Student: The target is a FecR protein domain-containing protein from Chryseolinea: MRYNLSVSAARSAFFVVACLTTAAFGQPPATLRLKPGENIRTTSWRDSVYRFSSYQEGQVIFISGPSPKYKMNYNVLSGDMEFISPKGDTMVLKKTPEVKLVMVGGHVFFLEPAQGYIEILIQQQLALGVQKEFVIARKDVEVSNGYSTSSNNTGAVVAYRGNSRSVTSNADLLVRINNTYFFIDQKNEAHPATKASLMKLFPDDRDKLKTYLKEQHTDFKQKDDLARLLAFCNGLAPGK

The starting nanobody, numbered sequentially along its chain, is: EVQLVESGGGLVQAGGSLRLSCVASGITISNSLMAWYRQPPGNERDWVATIHQQLKLYADSVKGRFTVSRDNAKNTLYLQMNSLEPEDTATYYCWDNSANIWGQGTLVTVSS

The two are predicted to dock like this:
């Protein structure tokens, strides 16, 4: 019947709803170069911080009952679920234990206490979820006195999850959106999508899993590989 | 005209099982997000389980004991409740997202 949405007075939400010119692409470039002093909010990526190209009809499933329907979007940069109030204001859904699921445009997000929102892609015996994150892939090296200091090379990947704070630097940055996959078990616990997680989830079938992963060359960073793996796991007996 | 009707509640001993049904009429539930809630006597309504397409999620208190399912041909949502405990005593309600409606509830009493 009614939780009202838990309305945080929009302290952290500084986002344009209707996306001034809603990019026709729907996908950001694989990488973005930020020049010194620029930040992601003042560049061509400004609208790409949202999961969807526009706010979609959504609804929150609270412990006490579902919310009214609102126009909603997921902010990948801040990790916040945003909605448009009846008065037209952009608001941020407060993350509390009362929130069980959020549905936005037919997509379901599970709120994991430790991880934040995970978008559910597939559920069988094991569910597959994804969390999109901004990562800094590389910084250009600043040349000083005729030689280069290798302080920011390609080995340093930093996942960025920040409220309204923009990514900025005194040097050029290469920024990309990365997908992190999770297995969600029947206890609603999220595990990183890894071989180690599978071995813990199916302790009695470790040999079968090792054989499958070897023969199929499963890439845990590829959604389609994980989907096939989940279908295989339907025939296995999960651990406690 | 649009209705959800729960049935299958009753008195059961601890450790027993029941299957609740929620029959929809006036709407098709086949791809709808649906949930089971329960309200223990004198307490607030509490979430039990959600089903959406193949997605099934459960409250911590019922994981491993309860199973939500749907038969699209019968336009019916089910809740299979195993290993029932006295704490499971409640009126159980189904809810449908697409029509945003509730059933009238079915009472489950688990005696010790």
């Amino acid at each position: 019947m009614r939780y009202n949405l838990s309305v945080s007075a929009a302290r952290s939400a500084f986002f344009v709803v209707a996306c001034l010119t809603t990019a026709a692409f729907g996908q950001p470039p694989a990488t973005l170069r930020l020049k010194p002093g620029e930040n992601i909010r003042t560049t061509s990526w400004r609208d790409s911080v949202y999961r969807f190209s526009s706010y979609q009809e959504g609804q929150v499933i609270f412990i006490s009952g579902p919310s009214p329907k609102y126009k909603m979007n997921y902010n990948v940069l801040s990790g916040d679920m945003e909605f448009i109030s009846p008065k037209g204001d952009t608001m941020v859904l407060k993350k509390t234990p009362e929130v069980k699921l959020v549905m936005v445009g037919g997509h379901v997000f599970f709120l994991e206490p430790a991880q934040g929102y995970i978008e559910i892609l597939i559920q069988q015996q094991l569910a597959l979820g994804v969390q999109k994150e901004f990562v800094i892939a590389r910084k250009d090296v600043e040349v000083s006195n005729g030689y280069s200091t290798s302080s920011n090379n390609t080995g340093a990947v930093v996942a960025y999850r920040g409220n309204s704070r923009s990514v900025t630097s005194n040097a050029d940055l290469l920024v990309r959106i990365n997908n992190t996959y999770f297995f969600i078990d029947q206890k609603n616990e999220a595990h990183p999508a890894t071989k180690a997680s599978l071995m813990k989830l199916f302790p009695d079938d470790r040999d079968k899993l090792k054989t499958y992963l070897k023969e199929q060359h499963t890439d845990f960073k590829q959604k389609d590989d994980l989907a096939r793996l989940l279908a295989f796991c339907n025939g296995l007996a999960p651990g406690k | 005209e649009v209705q959800l009707v729960e049935s299958g509640g009753g008195l059961v001993q601890a450790g027993g099982s029941l299957r609740l049904s929620c029959v929809a009429s006036g709407i098709t539930i086949s791809n709808s997000l649906m949930a089971w809630y329960r309200q223990p006597p004198g307490n607030e309504r509490d979430w039990v389980a959600t089903i959406h397409q193949q997605l099934k999620l459960y409250a911590d208190s019922v994981k491993g004991r309860f199973t939500v399912s749907r038969d699209n041909a019968k336009n019916t949502l089910y809740l299979q409740m195993n290993s029932l405990e006295p704490e499971d005593t409640a009126t159980y309600y189904c809810w449908d997202n697409s029509a945003n409606i509730w059933g009238q509830g079915t009472l489950v009493t688990v005696s010790s």

Tutor: Every structure and binding outcome here is predicted, and none is measured.

Student: Describe the change in predicted affinity from the first trial, L33Y with L55F.

Tutor: Predicted affinity falls. In the binder's CDR1, Tyr33 keeps target Met103 but trades Ile61 for Val108. In CDR2, Phe55 adds target Leu101 and Ala127 to leucine's contact with Gln123. The mutations come together, so neither can be blamed alone.

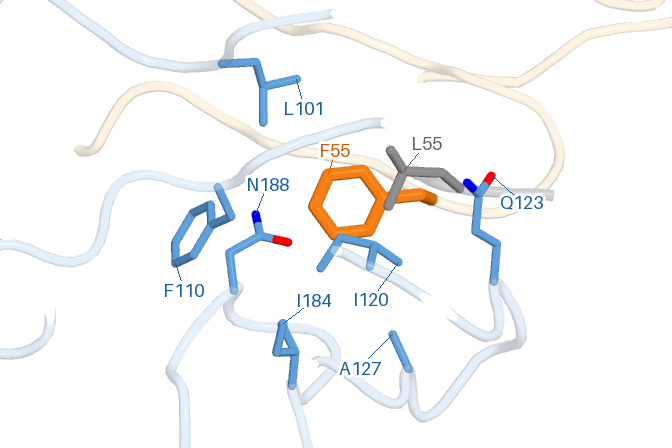
L55F near target Leu101, Gln123 and Ala127, with the old side chain gray, the new one orange and target residues blue. Only one of the repeated predictions is pictured each time, with dashes for its possible hydrogen bonds; a bond that most other predictions lack is treated as absent in the text.

Student: Predict the consequence of L57I for target engagement.

Tutor: Probably weaker engagement. Leu57 in CDR2 rests against target Leu101, Phe110 and Asn188, while isoleucine reaches only Leu101. Both are hydrophobic and equal in size, so branching nearer the backbone seems to spoil the fit.

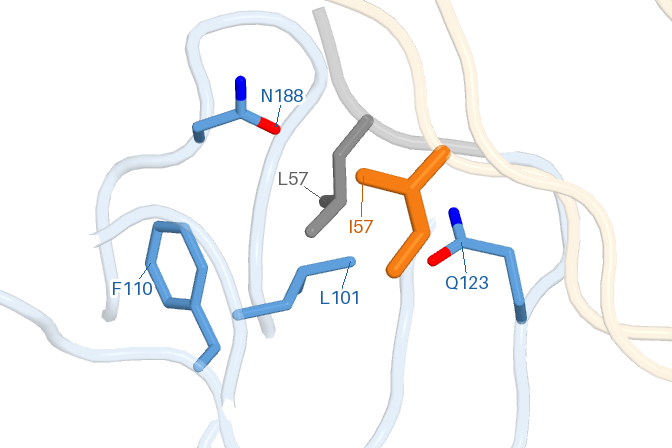
L57I beside target Leu101, Phe110 and Asn188.

Student: Tell me whether N97D with N100G affects binding.

Tutor: It seems to: predicted binding weakens. In CDR3, Asn97's hydrogen bond to target Gln59 gives way to Asp97's salt bridge and backbone hydrogen bond with Lys69. Gly100 loses a faint touch on Gln59. Elsewhere, contacts with target Ile61, Ile63 and Phe110 drop away and one with Gln186 appears. The gains apparently don't repay the losses.

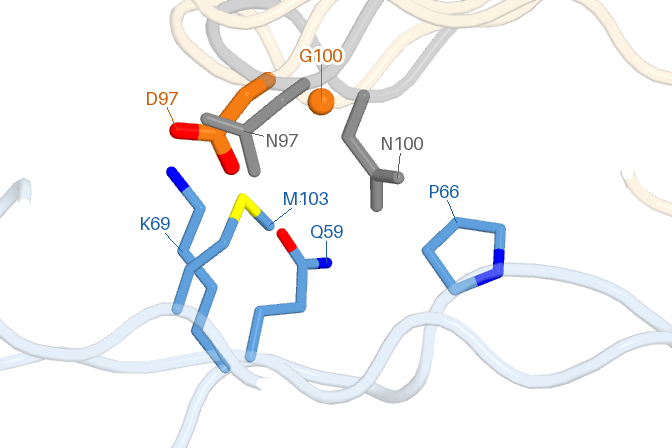
N97D and N100G near target Gln59 and Lys69.

Student: Should I expect N97L to boost binding?

Tutor: No, expect a steep decline. The binder has no reliable predicted placement, so there are no new contacts to inspect. Leucine's side chain cannot make asparagine's hydrogen bond to target Gln59, a plausible cause.

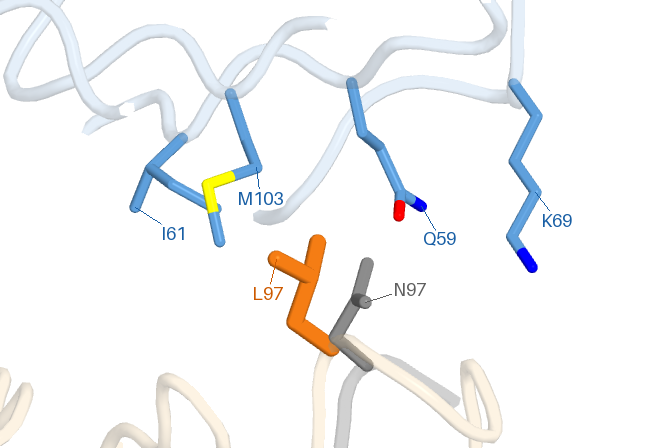
N97L with target Gln59, Ile61 and Met103.

Student: Is N100F harmful or helpful to the complex?

Tutor: Harmful, by prediction. Binder Asn100 only grazes target Gln59, and with phenylalanine the binding pose becomes uncertain. The ring may be hard to accommodate, but the contacts don't establish why.

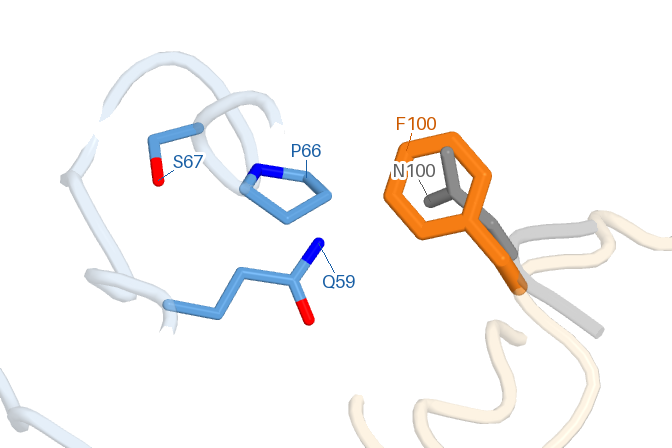
N100F near target Gln59, Pro66 and Ser67.

Student: Does N97I help or hurt?

Tutor: It hurts predicted binding badly. Again no trustworthy pose emerges. Isoleucine also removes the amide that bonds to target Gln59, suggesting that this polar contact matters. The starting design remains the running best.

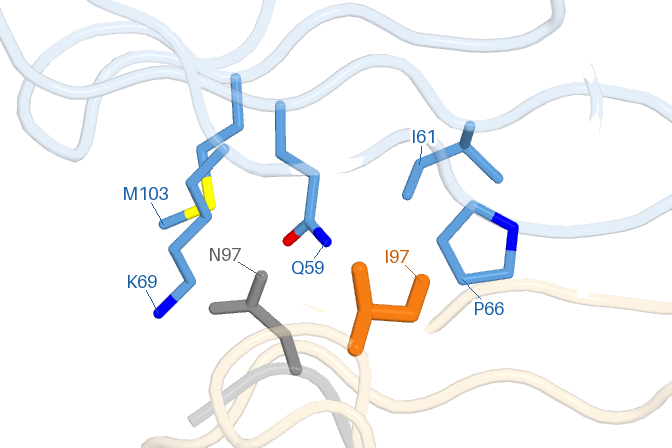
N97I, laid onto the earlier design's pose, near target Gln59, Ile61 and Met103.

Student: How does predicted affinity change with Q53G and L55W?

Tutor: It rises. Where binder Leu55 meets only target Gln123, tryptophan also covers Leu101, Phe110, Ile120, Ala127 and Ile184, a hydrophobic patch suited to a broad ring. Gln53 has no stable contact, whereas Gly53 brushes Gln123. That target residue also gains packing from binder His52 and a backbone-to-backbone hydrogen bond with binder Gln54. Glycine may help the loop settle, though the trial doesn't separate the mutations. Both enter the running best.

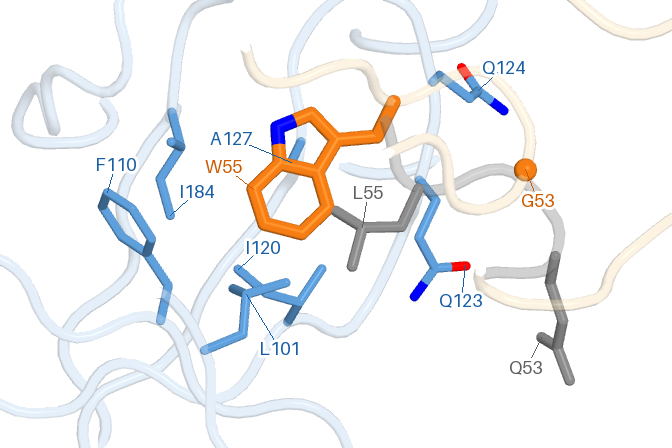
L55W and Q53G with target Leu101, Phe110, Ile120 and Gln123.

Student: Predict what L33Y with N97S does to engagement.

Tutor: Probably much weaker engagement. Binder Tyr33 keeps target Met103 and Val108 but loses Ile61. Ser97, perhaps too short, loses the Gln59 hydrogen bond and Met103 packing, only skimming Gln59 and Lys69. The binder shifts, parting its His52 from target Val108 and breaking its Gln54 backbone bond to Gln123.

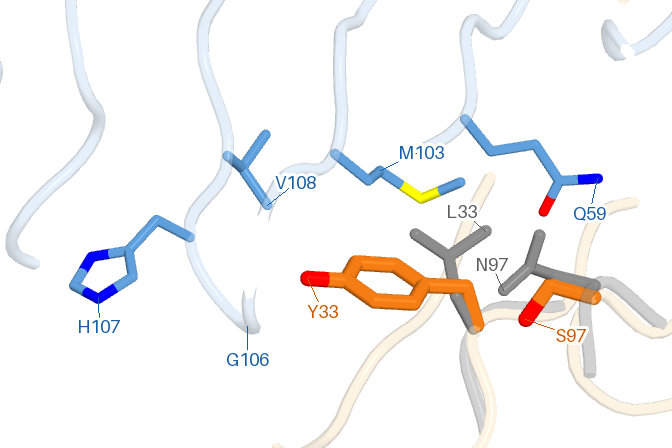
L33Y and N97S, with the old binder laid onto the new pose, near target Gln59, Met103 and Val108.

Student: Tell me whether N97Q affects binding.

Tutor: It seems to: predicted binding improves. Glutamine keeps the hydrogen bond to target Gln59 and the packing against Met103, while binder Ser98 gains a backbone hydrogen bond to target Lys69. The same amide on a longer arm may let CDR3 sit more comfortably. Gln97 joins the running best.

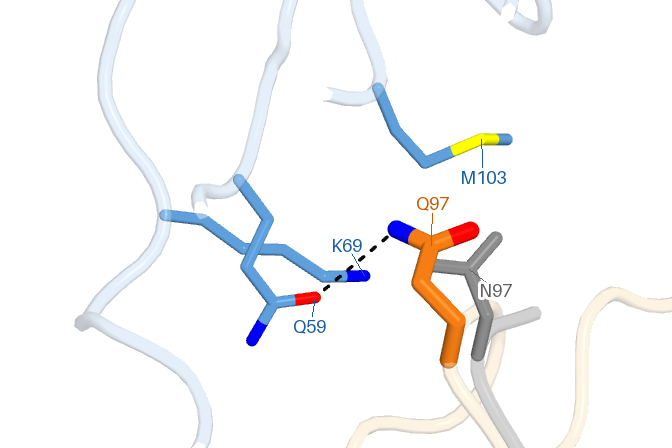
N97Q beside target Gln59, Lys69 and Met103.

Student: Should I expect a boost from L33I with L57T?

Tutor: No, expect a decline. Binder Ile33 holds target Met103 but loses Ile61, and Thr57 holds Asn188 but loses Leu101 and Phe110. Both mutations put beta-branched residues in place of leucine, and the reduced hydrophobic packing probably costs the pair.

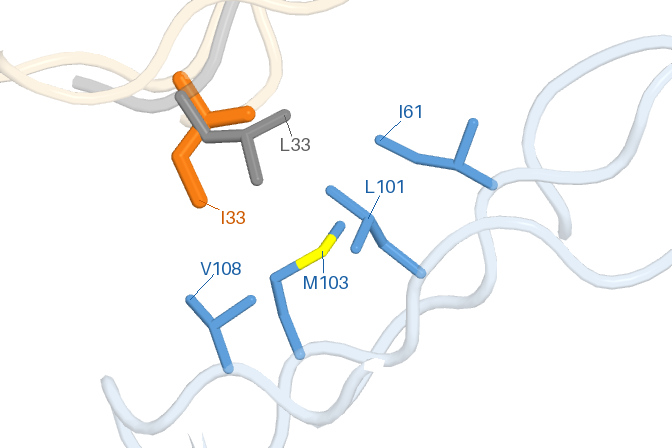
L33I near target Ile61 and Met103.

Student: Is Q97V harmful or helpful?

Tutor: Very harmful, in the prediction. Valine leans on target Ile61 but gives up glutamine's Gln59 hydrogen bond and Met103 contact. Binder Asn100 also loses a hydrogen bond to Gln59. A nonpolar contact seems a poor substitute for these bonds.

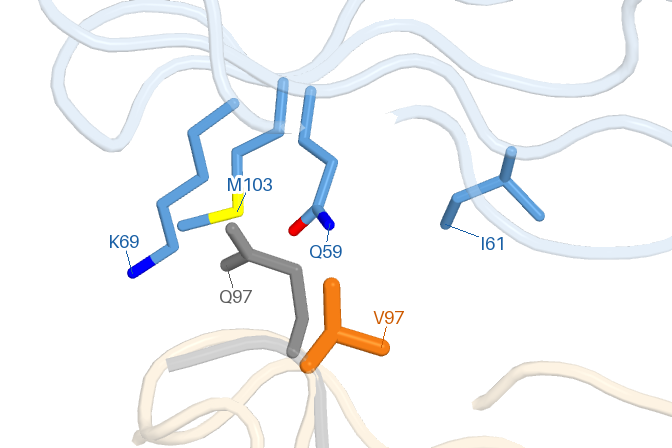
Q97V with target Gln59, Ile61 and Met103.

Student: Does T50R help or hurt?

Tutor: It hurts modelled binding severely. Thr50 in CDR2 sits against target Leu101, and with arginine the binder can't be placed reliably. A long, charged side chain probably fits poorly against that hydrophobic spot.

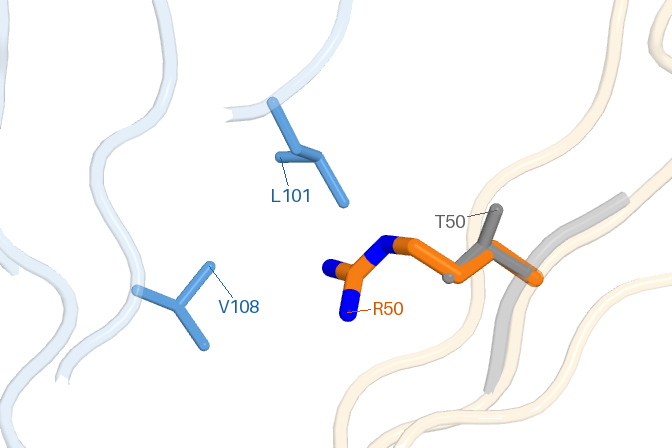
T50R, laid onto the earlier design's pose, beside target Leu101 and Val108.

Student: Describe the change in predicted affinity from W55Y with L57I.

Tutor: It falls sharply. Binder Tyr55 keeps target Gln123 and Ala127 and adds Ile184, but loses Leu101, Val108, Phe110 and Ile120. Ile57 also lets go of Leu101. Uncovering this patch likely outweighs a new contact between binder Tyr37 and target Ser64, though each mutation's share is unknown.

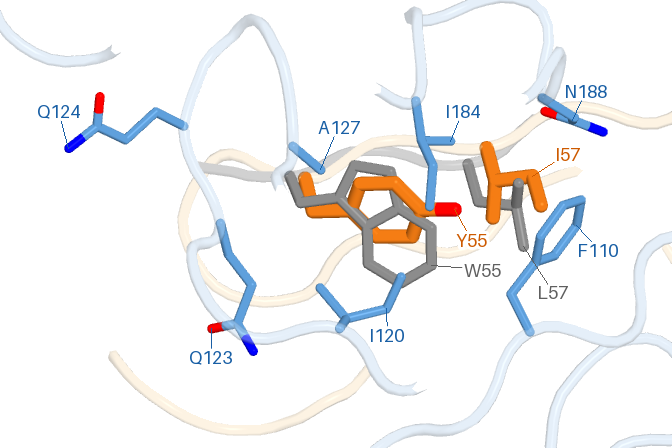
W55Y and L57I near target Phe110, Ile120, Gln123 and Asn188.

Student: Predict the consequence of H52K for engagement.

Tutor: Probably stronger engagement. In the running best, His52 of CDR2 contacts only target Val108. Lysine adds Met103 and Gln123, although binder Leu33 loses target Ile61. No salt bridge appears, so the benefit may come from packing by lysine's long, flexible chain. Lys52 is carried forward.

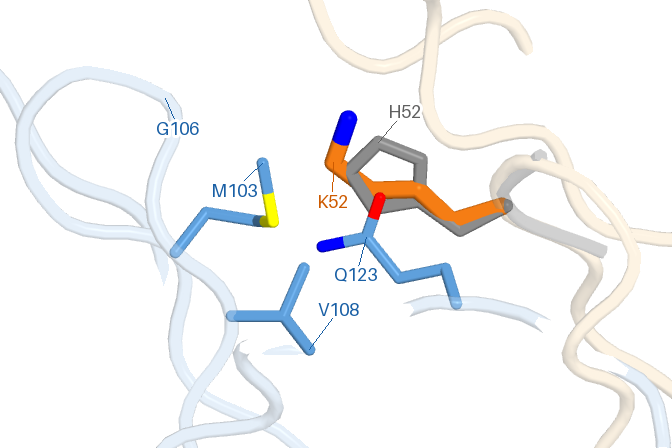
H52K with target Met103, Val108 and Gln123.

Student: Tell me whether S98D affects binding.

Tutor: It doesn't appear to in the prediction. Either residue at this CDR3 position makes a backbone hydrogen bond to target Lys69, which may explain the tolerance. Binder Gln97 gains one too, without clear benefit, so Ser98 stays.

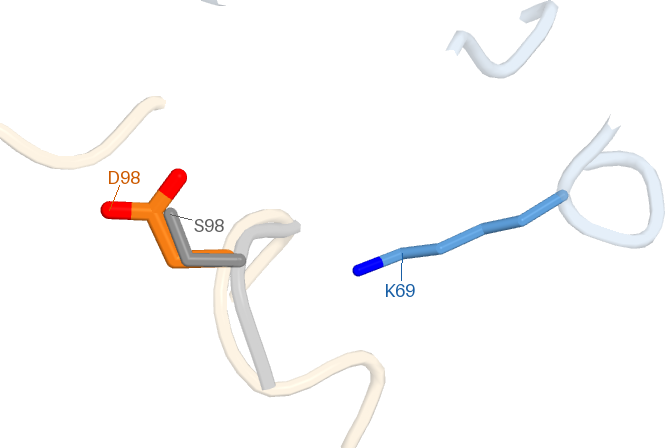
S98D beside target Lys69.

Student: Which design is best overall?

Tutor: The one carrying H52K, Q53G, L55W and N97Q, predicted to bind far better than the start, with a confidently modelled interface: EVQLVESGGGLVQAGGSLRLSCVASGITISNSLMAWYRQPPGNERDWVATIKGQWKLYADSVKGRFTVSRDNAKNTLYLQMNSLEPEDTATYYCWDQSANIWGQGTLVTVSS

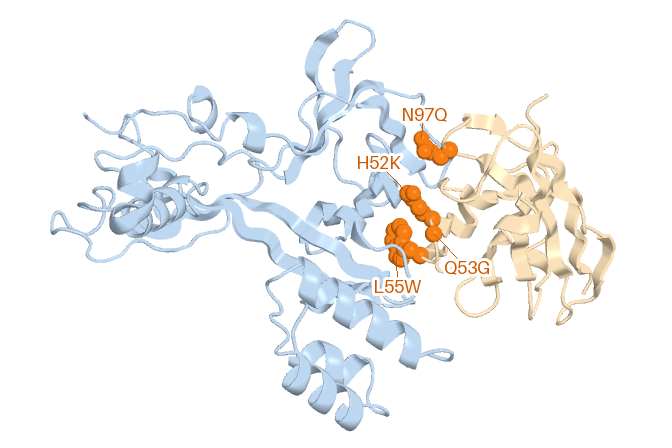
The final complex, with the target pale blue, the binder pale orange and side chains that differ from the start as orange spheres.

Student: What does this target want from a binder?

Tutor: The predictions favor covering the target's hydrophobic surface around Leu101, Met103, Val108 and Phe110. On the binder, that means a broad Trp55, introduced alongside Gly53, a long Lys52, a compact Thr50, and leucines at 33 and 57. They also favor an amide at 97, preferably glutamine, to bond with target Gln59. Binder Tyr37, Trp47, Trp95 and Trp102 contact the target's stretch from Ile61 to Pro66, but no trial varies them.

The predictions disfavor aliphatic residues at binder position 97, arginine at 50, phenylalanine at 100 and isoleucine at 57. Tyrosine or isoleucine at 33, smaller rings at 55, threonine at 57 and aspartate or serine at 97 also look unfavorable, though that evidence comes only from paired mutations.